# Substitutions in a nanobody against a Teredinibacter turnerae carrier domain-containing protein

The target was a carrier domain-containing protein from Teredinibacter turnerae.

Target sequence: MDRQLVLNALVKAIKDVSPYAREEMEGWDEHRLENAYLVDLGVSSIDYCQIANIVMEQLDVHCSIDVFVQANNIRDIVTLFCSLNFPHSHKMSETKSQINF

Starting nanobody, numbered sequentially: QVKLQQSGGGLVQPGGSLRLSCAASESVPNVEAMGWYRQAPGNQRELVATIFSSGKAVYADSVKGRFTISRDNAKNTVYLQMNNLEPGDTAVYYCNLLVLVGSTYVETYWGQGTQVTVSS

The predicted pose of the binder on its target:
């Protein structure tokens, strides 16, 4: 999984969903960004769910929202999405289509 | 390359407990996470639990409160303690290791799989 692709998708979703988080993240370097906690950016539980849905649709990966909200900082959230890439998950390579003829 | 060796599966009655182990053949730098997944016949592989490099753990709702992921960095080993097992927990369990390669890719190493069967 391209880690930078996942990070960029997540950051964009956060900024699109939360104007406050967008303002706070202005001018941050990548180190500060990755260590940020969504709760410290004022991201609500409803915003968490919306952000997760946007990123999962964009990356074509699937995860229960309840798992997503347990990973609170940007680095761990990115790692979680990378872990859901069961070889080439953005092509849904782990679907039943490989098993069925 | 790195090999993941799993152990600890088997047959257990409902309400029983098992502890799965997954040992890496060597110390691996830049491990972002270690995890446990399961696959029942005819189903897709699903996340059970992940432990991040920080030590934070996340769980699927179906196992939360019953399963505990832990790691021993000195032994390069991740564990899954499974309590109060149910027939629905019957599956092949796989561990994995997520390694950051440079700054751009996460490589994933998989264990060989361990059968867990919960039957009366």
């Amino acid at each position: 999984m391209d880690r930078q692709l996942v990070l960029n998708a997540l950051v964009k979703a956060i900024k699109d969903v939360s104007p406050y988080a967008r303002e706070e993240m202005e001018g941050w370097d990548e180190h500060r960004l990755e260590n940020a906690y969504l709760v410290d950016l004022g991201v609500s539980s409803i915003d968490y769910c919306q952000i997760a849905n946007i990123v999962m649709e964009q990356l074509d990966v699937h995860c229960s929202i309840d798992v997503f909200v347990q990973a609170n900082n940007i680095r761990d959230i990115v790692t979680l999405f990378c872990s859901l890439n069961f070889p080439h998950s953005h092509k849904m390579s782990e679907t039943k289509s490989q098993i069925n003829f | 390359q790195v090999k993941l060796q799993q152990s600890g599966g088997g047959l257990v009655q409902p309400g029983g407990s098992l502890r799965l182990s997954c040992a890496a053949s060597e110390s691996v730098p830049n491990v972002e996470a270690m995890g446990w997944y399961r696959q029942a016949p005819g189903n897709q592989r699903e996340l059970v639990a992940t432990i991040f490099s920080s030590g934070k753990a996340v769980y699927a709702d179906s196992v939360k409160g019953r399963f505990t992921i832990s790691r021993d960095n000195a032994k390069n080993t991740v564990y899954l303690q499974m309590n109060n097992l149910e027939p629905g927990d019957t599956a092949v369990y796989y561990c994995n290791l997520l390694v950051l390669v440079g700054s751009t890719y996460v490589e994933t190493y998989w264990g060989q799989g361990t059968q867990v069967t919960v039957s009366s």

All structures and binding effects here were computed rather than measured, so they may be mistaken.

## 1. F52L/S103R/V106S

The binder's F52, in CDR2, lay against target A71, D76, T79 and L80. In CDR3, S103 grazed target R3, while V106 paired backbones with M1 and packed against R3 and C82. The design scored level with the starting sequence, which remained the incumbent. In a shifted pose, L52 touched only D76 and S106 kept only its backbone bond. A new hydrogen bond from binder S54 to D76 may have offset the lost packing.

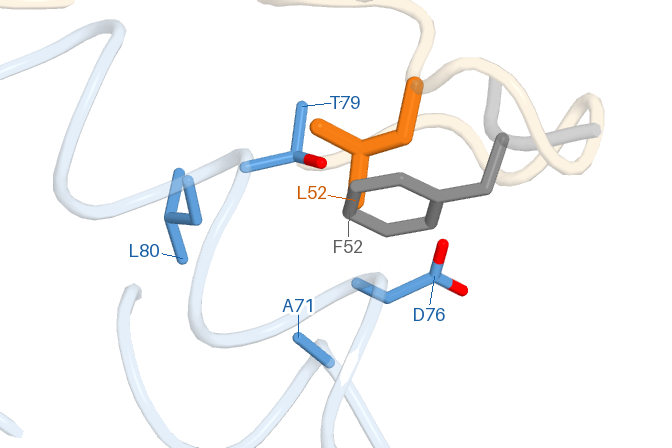
F52L beside target A71, D76, T79 and L80, with the old side chain gray, the new one orange and target residues blue. Throughout, dashed lines are the polar contacts of just the one model drawn; the text follows the consensus of the predictions, so the two can differ.

## 2. Y105M

The CDR3 residue Y105 rested on the target's M1. Methionine made no appreciable difference in silico and was not kept. It only brushed M1, suggesting that the ring's packing there contributed little.

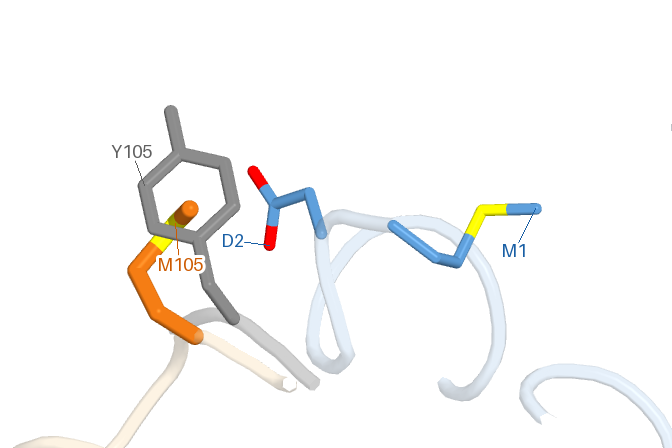
Y105M with target M1 and D2.

## 3. K56Y/L98H/L100D

K56 in CDR2 hydrogen-bonded to the target's Q70 backbone. In CDR3, L98 sat against target C82 and S83, and L100 skimmed R3. This combination scored far below the incumbent. It had no reliable pose, leaving no contacts to show which substitution was responsible.

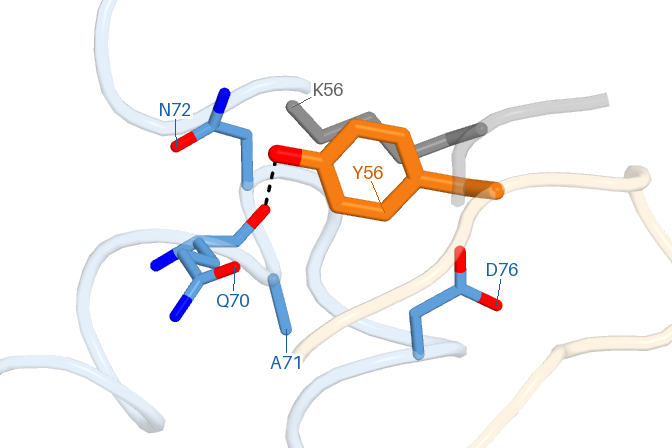
K56Y near target Q70, A71, N72 and D76.

## 4. L98F/Y105W

Larger aromatics replaced binder L98, which packed against target C82 and S83, and Y105, which covered M1. The pair underperformed heavily in silico, and the model could not place the nanobody with confidence. Crowding at either position was possible but unconfirmed.

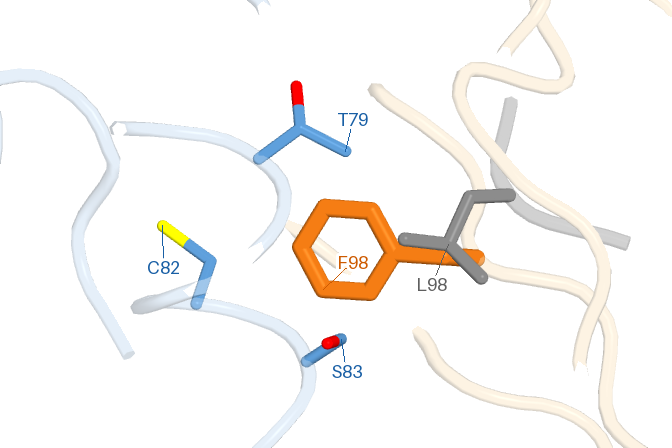
L98F next to target T79, C82 and S83.

## 5. V58M/L98I/V106L

V58 in CDR2 touched target Q70 and A71, L98 met C82 and S83, and V106 contacted M1, R3 and C82. The design scored well below the incumbent, with no trustworthy pose. All three side chains had stayed hydrophobic, so preserving that character was evidently not enough.

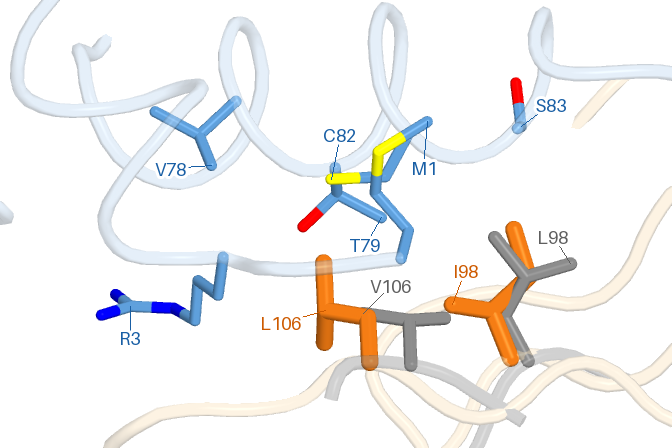
V106L and L98I among target M1, R3, T79, C82 and S83.

## 6. E32S

E32 in CDR1 formed a salt bridge with the target's R75. With serine there, the design scored about even with the incumbent, which stayed. S32 merely grazed T79. The salt bridge thus seemed dispensable, as charge pairs exposed to water often are.

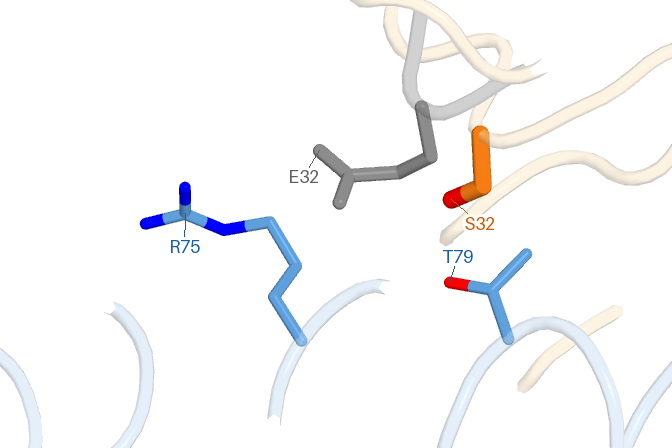
E32S with target R75 and T79.

## 7. L100A/S103R

Binder L100 and S103 each made only glancing contact with target R3. Changing both left the predicted outcome essentially unchanged, and neither was retained. The pose moved, A100 had no consistent partner, and R103 brushed R3 and E30. Both positions appeared peripheral.

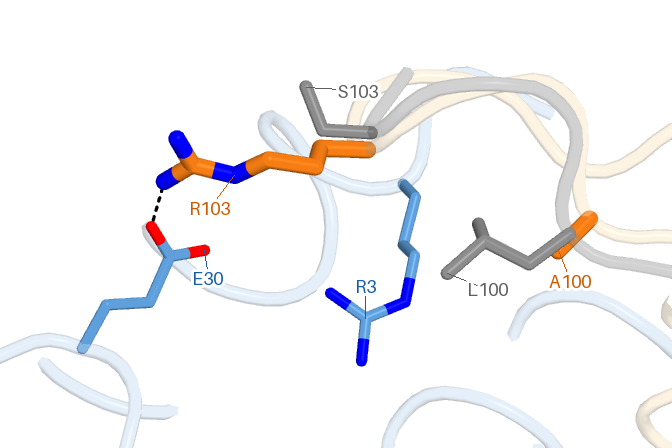
S103R and L100A near target R3 and E30.

## 8. V58I

The binder's V58 packed against target Q70 and A71. Isoleucine outperformed it in silico, making this the new incumbent. I58 kept Q70 and reached L80 in place of A71. The extra carbon probably let the branched side chain meet that leucine, a well-matched hydrophobic partner.

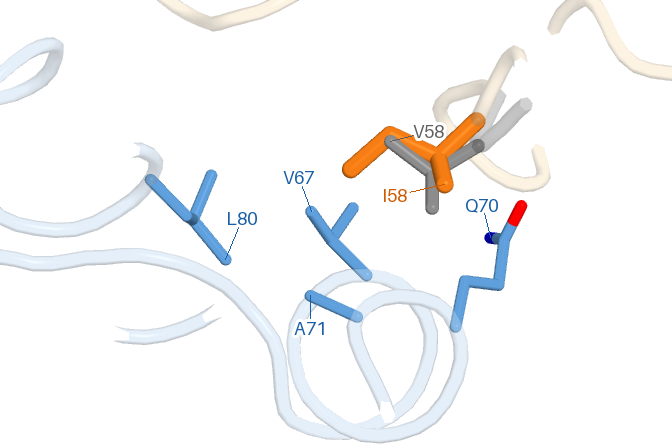
V58I amid target V67, Q70, A71 and L80.

## 9. A57Y/L98G

A57 in CDR2 lightly touched target Q70, and L98 lay on C82 and S83. The result scored far below the incumbent. Y57 still only grazed Q70, and G98 hardly reached S83. Binder Y105 picked up D2, but framework Y37 lost its hydrogen bond to S83 and K56 lost its bond to the Q70 backbone. Glycine may have left a gap and loosened CDR3, although the tyrosine could also have contributed.

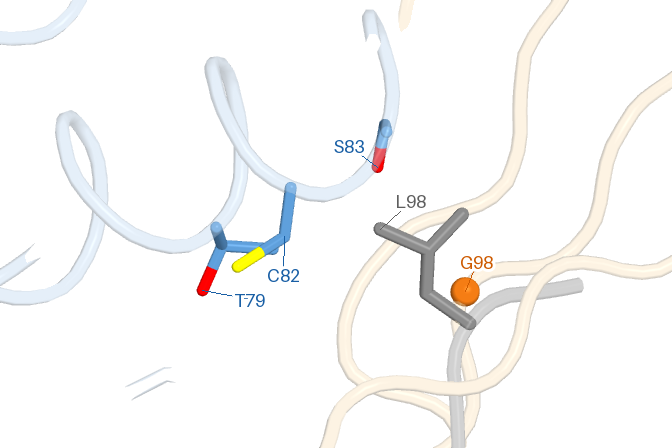
L98G beside target T79, C82 and S83.

## 10. A33N/F52N/T104D

A33 in CDR1 skimmed target T79, F52 now packed against D76 and T79, and T104 in CDR3 paired backbones with R3. The trio underperformed by a wide margin in silico. No dependable pose emerged, so the loss of the ring at 52 was only one possible cause.

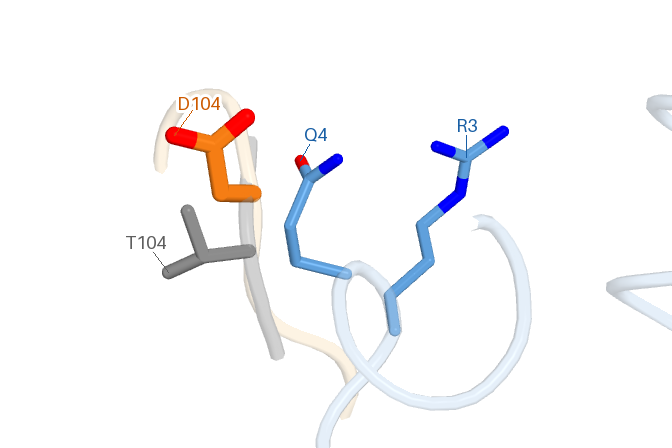
T104D, overlaid on the earlier design's pose, with target R3 and Q4.

## 11. L98N/T104Q/V106S

L98 packed against target C82 and S83, T104 was backbone-bonded to R3, and V106 bonded to the M1 backbone while touching R3 and C82. This design scored above the incumbent and replaced it.

N98 hydrogen-bonded to S83, Q104 paired backbones with both R3 and Q4, and S106 retained M1 and C82. Elsewhere on the binder, K56 moved its backbone partner from Q70 to A71, Y105 moved from M1 to D2, E32 bridged to R75 again, and Y37 lost its S83 bond. A small amide plausibly suited the serine hydroxyl, but the gain belonged to the three substitutions together.

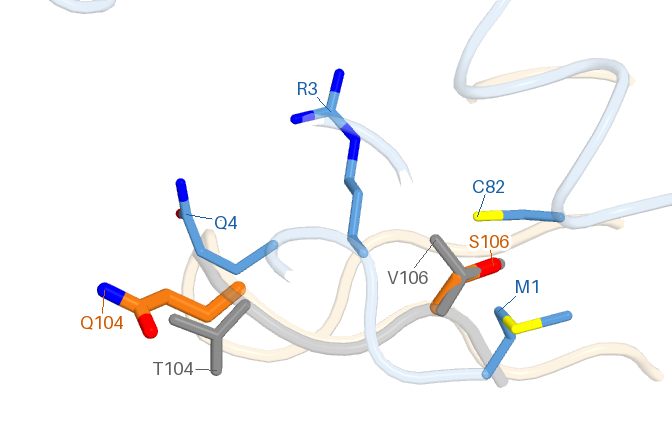
V106S and T104Q along target M1, R3, Q4 and C82.

## 12. F52Y

The binder's F52 ring rested on target D76 and T79. Tyrosine scored on a par with it and was not adopted. Y52 preserved that packing and hydrogen-bonded to the D76 backbone, while N98 gained contacts with T79 and L100 with R3. The new bonds may only have repaid the cost of shedding water.

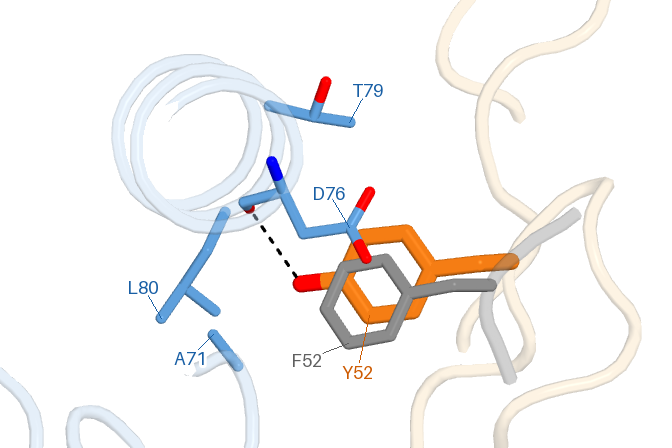
F52Y facing target A71, D76, T79 and L80.

## 13. F52E/K56Y/I58L

In CDR2, F52 covered target D76 and T79, and I58 touched Q70. K56 now had a salt bridge to D76 and hydrogen bonds to N72 and the A71 backbone. The design underperformed severely in silico and had no convincing pose. Adding a negative charge near D76 while removing its lysine partner was a plausible cause, though untested on its own.

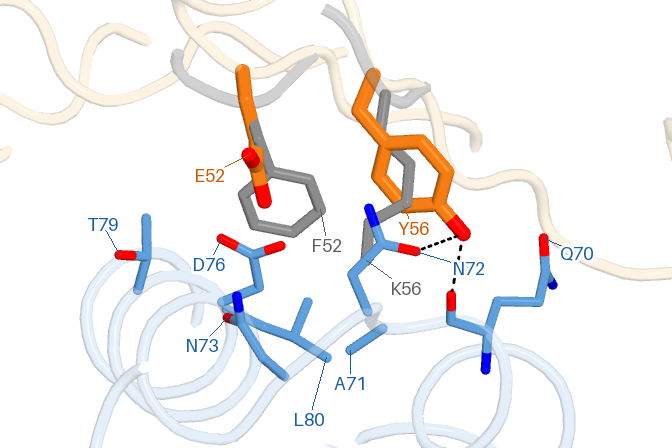
K56Y and F52E around target A71, N72, D76 and T79.

## 14. F52I/K56R/Y59F

F52 packed against target D76 and T79, K56 engaged A71, N72 and D76, and Y59 in CDR2 bonded through its backbone to Q70. Together the substitutions scored far below the incumbent.

I52 and F59 kept their predecessors' contacts, but R56 only grazed its neighbors. As the pose shifted, binder E32 swapped R75 for R3, S54 bonded to D76, and N98's hydrogen bond to S83 became simple packing. Positive charge at 56 was apparently insufficient, perhaps because arginine's broad tip could not reproduce lysine's bonds.

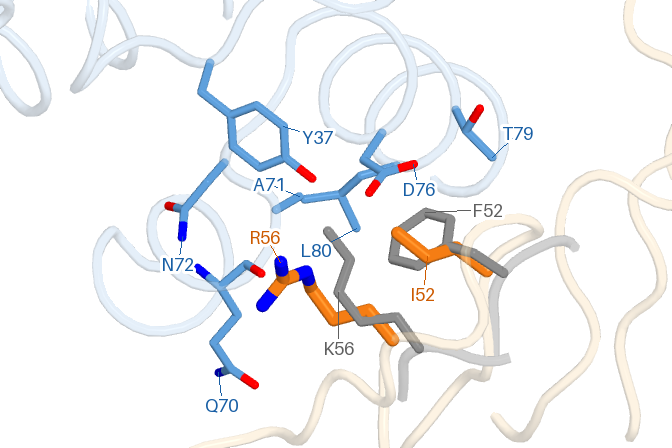
K56R and F52I with the target's Y37, Q70, A71, N72, D76 and T79.

## 15. F52L/N98L

F52 lay over target D76 and T79, and N98 hydrogen-bonded to S83. The double leucine design underperformed the incumbent in silico. L52 reached only D76, and L98 returned to C82 and S83. In the altered pose, binder Y37 regained the S83 backbone and E32 turned from R75 to R3, but K56 lost its bonds to A71 and N72. Those losses may have mattered, although neither leucine could be singled out.

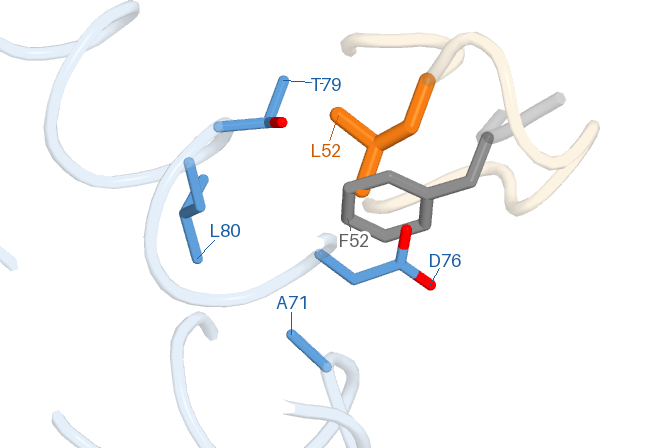
F52L against target A71, D76, T79 and L80.

## 16. F52M/Y59F

F52 contacted target D76 and T79, while Y59's backbone bonded to Q70. This pair scored below the incumbent. F59 kept the bond, M52 extended to L80, I58 gained A71, and binder S53 bonded to R75. However, K56 lost both hydrogen bonds and its D76 salt bridge, which likely outweighed the added packing.

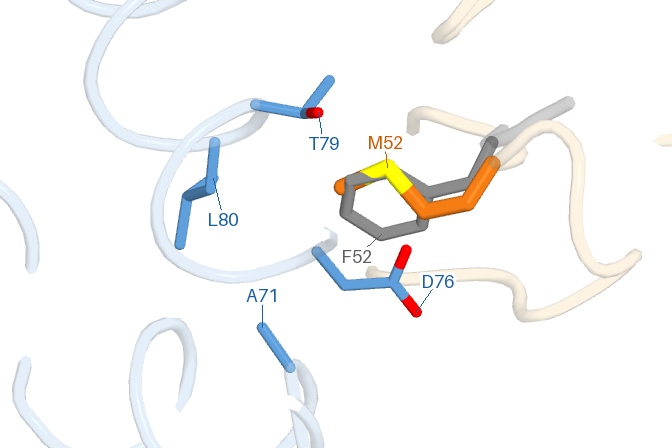
F52M near target A71, D76, T79 and L80.

## 17. S54W/Y59R

S54 in CDR2 had no regular target partner, and Y59 made its backbone bond to target Q70. In silico, the design underperformed the incumbent. W54 nevertheless packed against R75, D76 and T79 and hydrogen-bonded to D76, and R59 kept Q70. Binder Y37 gained the S83 backbone and I58 reached V67, while N98 lost its S83 bond and K56 slid from A71 to Q70. The bulky ring may have disturbed better-placed interactions.

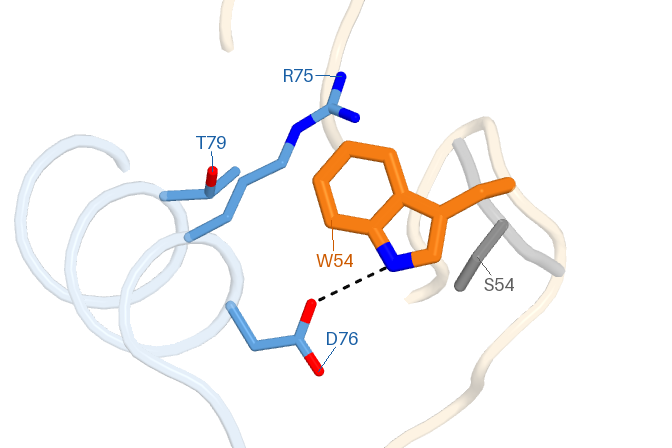
S54W alongside target R75, D76 and T79.

## 18. V99I/T108L

In CDR3, V99 had no persistent target contact, and T108 just brushed target C82. The design outperformed the incumbent in silico and took its place. I99 still made no steady contact, whereas L108 packed against S83 and N85. Framework Y37 and Q44 bonded to the backbones of S83 and H88, respectively, though K56 lost its N72 bond. Leucine's longer reach probably helped, but an indirect effect of I99 remained possible.

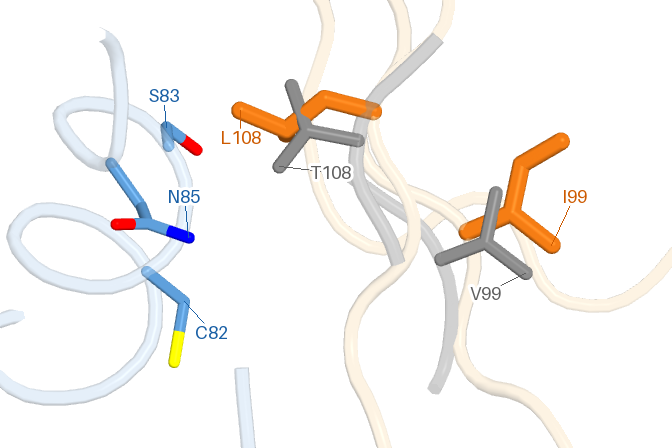
T108L and V99I near target C82, S83 and N85.

## 19. A33S/F52H/S106I

A33 lightly touched target T79 and S83, F52 packed against D76 and T79, and S106 paired backbones with M1 while contacting C82. The combination scored far below the incumbent and yielded no credible pose. A more polar ring at 52 or extra bulk at 106 could have contributed, but there were no contacts to decide between them.

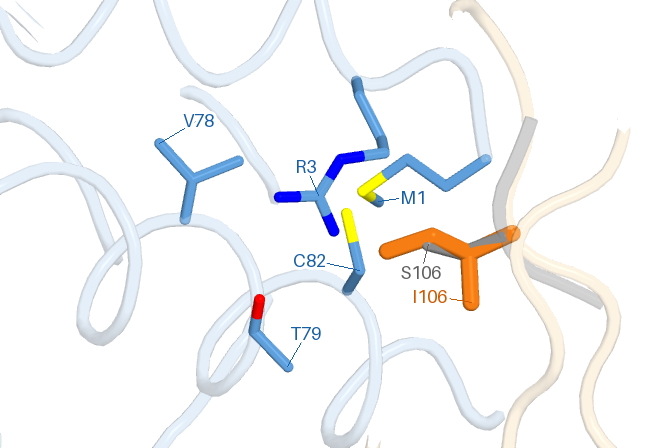
S106I, superimposed on the earlier design's pose, with target M1, R3, T79 and C82.

## The final nanobody and the target's preferences

Design 18 was the best overall, carrying V58I/L98N/V99I/T104Q/V106S/T108L. It scored far above the start, with moderate confidence in its predicted interface.

Final sequence: QVKLQQSGGGLVQPGGSLRLSCAASESVPNVEAMGWYRQAPGNQRELVATIFSSGKAIYADSVKGRFTISRDNAKNTVYLQMNNLEPGDTAVYYCNLNILVGSQYSELYWGQGTQVTVSS

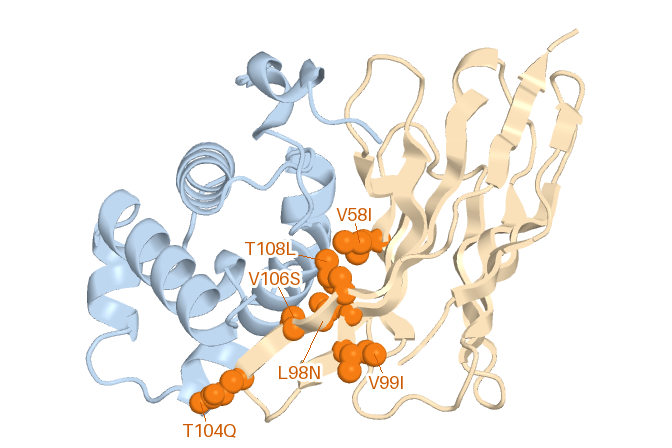
The final complex, with the target pale blue, the binder pale orange and substituted side chains as orange spheres.

In CDR2, the predictions favored phenylalanine or tyrosine at 52 over target D76 and T79, lysine at 56 for D76 and the A71 backbone, and isoleucine at 58 against Q70 and L80. Only V58I improved the design as a single substitution.

In CDR3, they favored asparagine at 98 bonding to target T79 and S83, glutamine at 104 and serine at 106 pairing backbones with the target's N-terminus, and leucine at 108 against S83 and N85. Framework Y37, R45 and W110 surrounded target F86 and were never varied. Binder positions 32, 100, 103 and 105 tolerated some change.

The predictions argued against replacing K56, putting small polar or acidic residues at 52, using glycine or rings at 98, and placing leucine or isoleucine at 106. All of these were tried only in combinations, so each warning remained tentative. Extra packing was also a poor trade in the models when it came with the loss of the hydrogen bonds made by K56 or N98.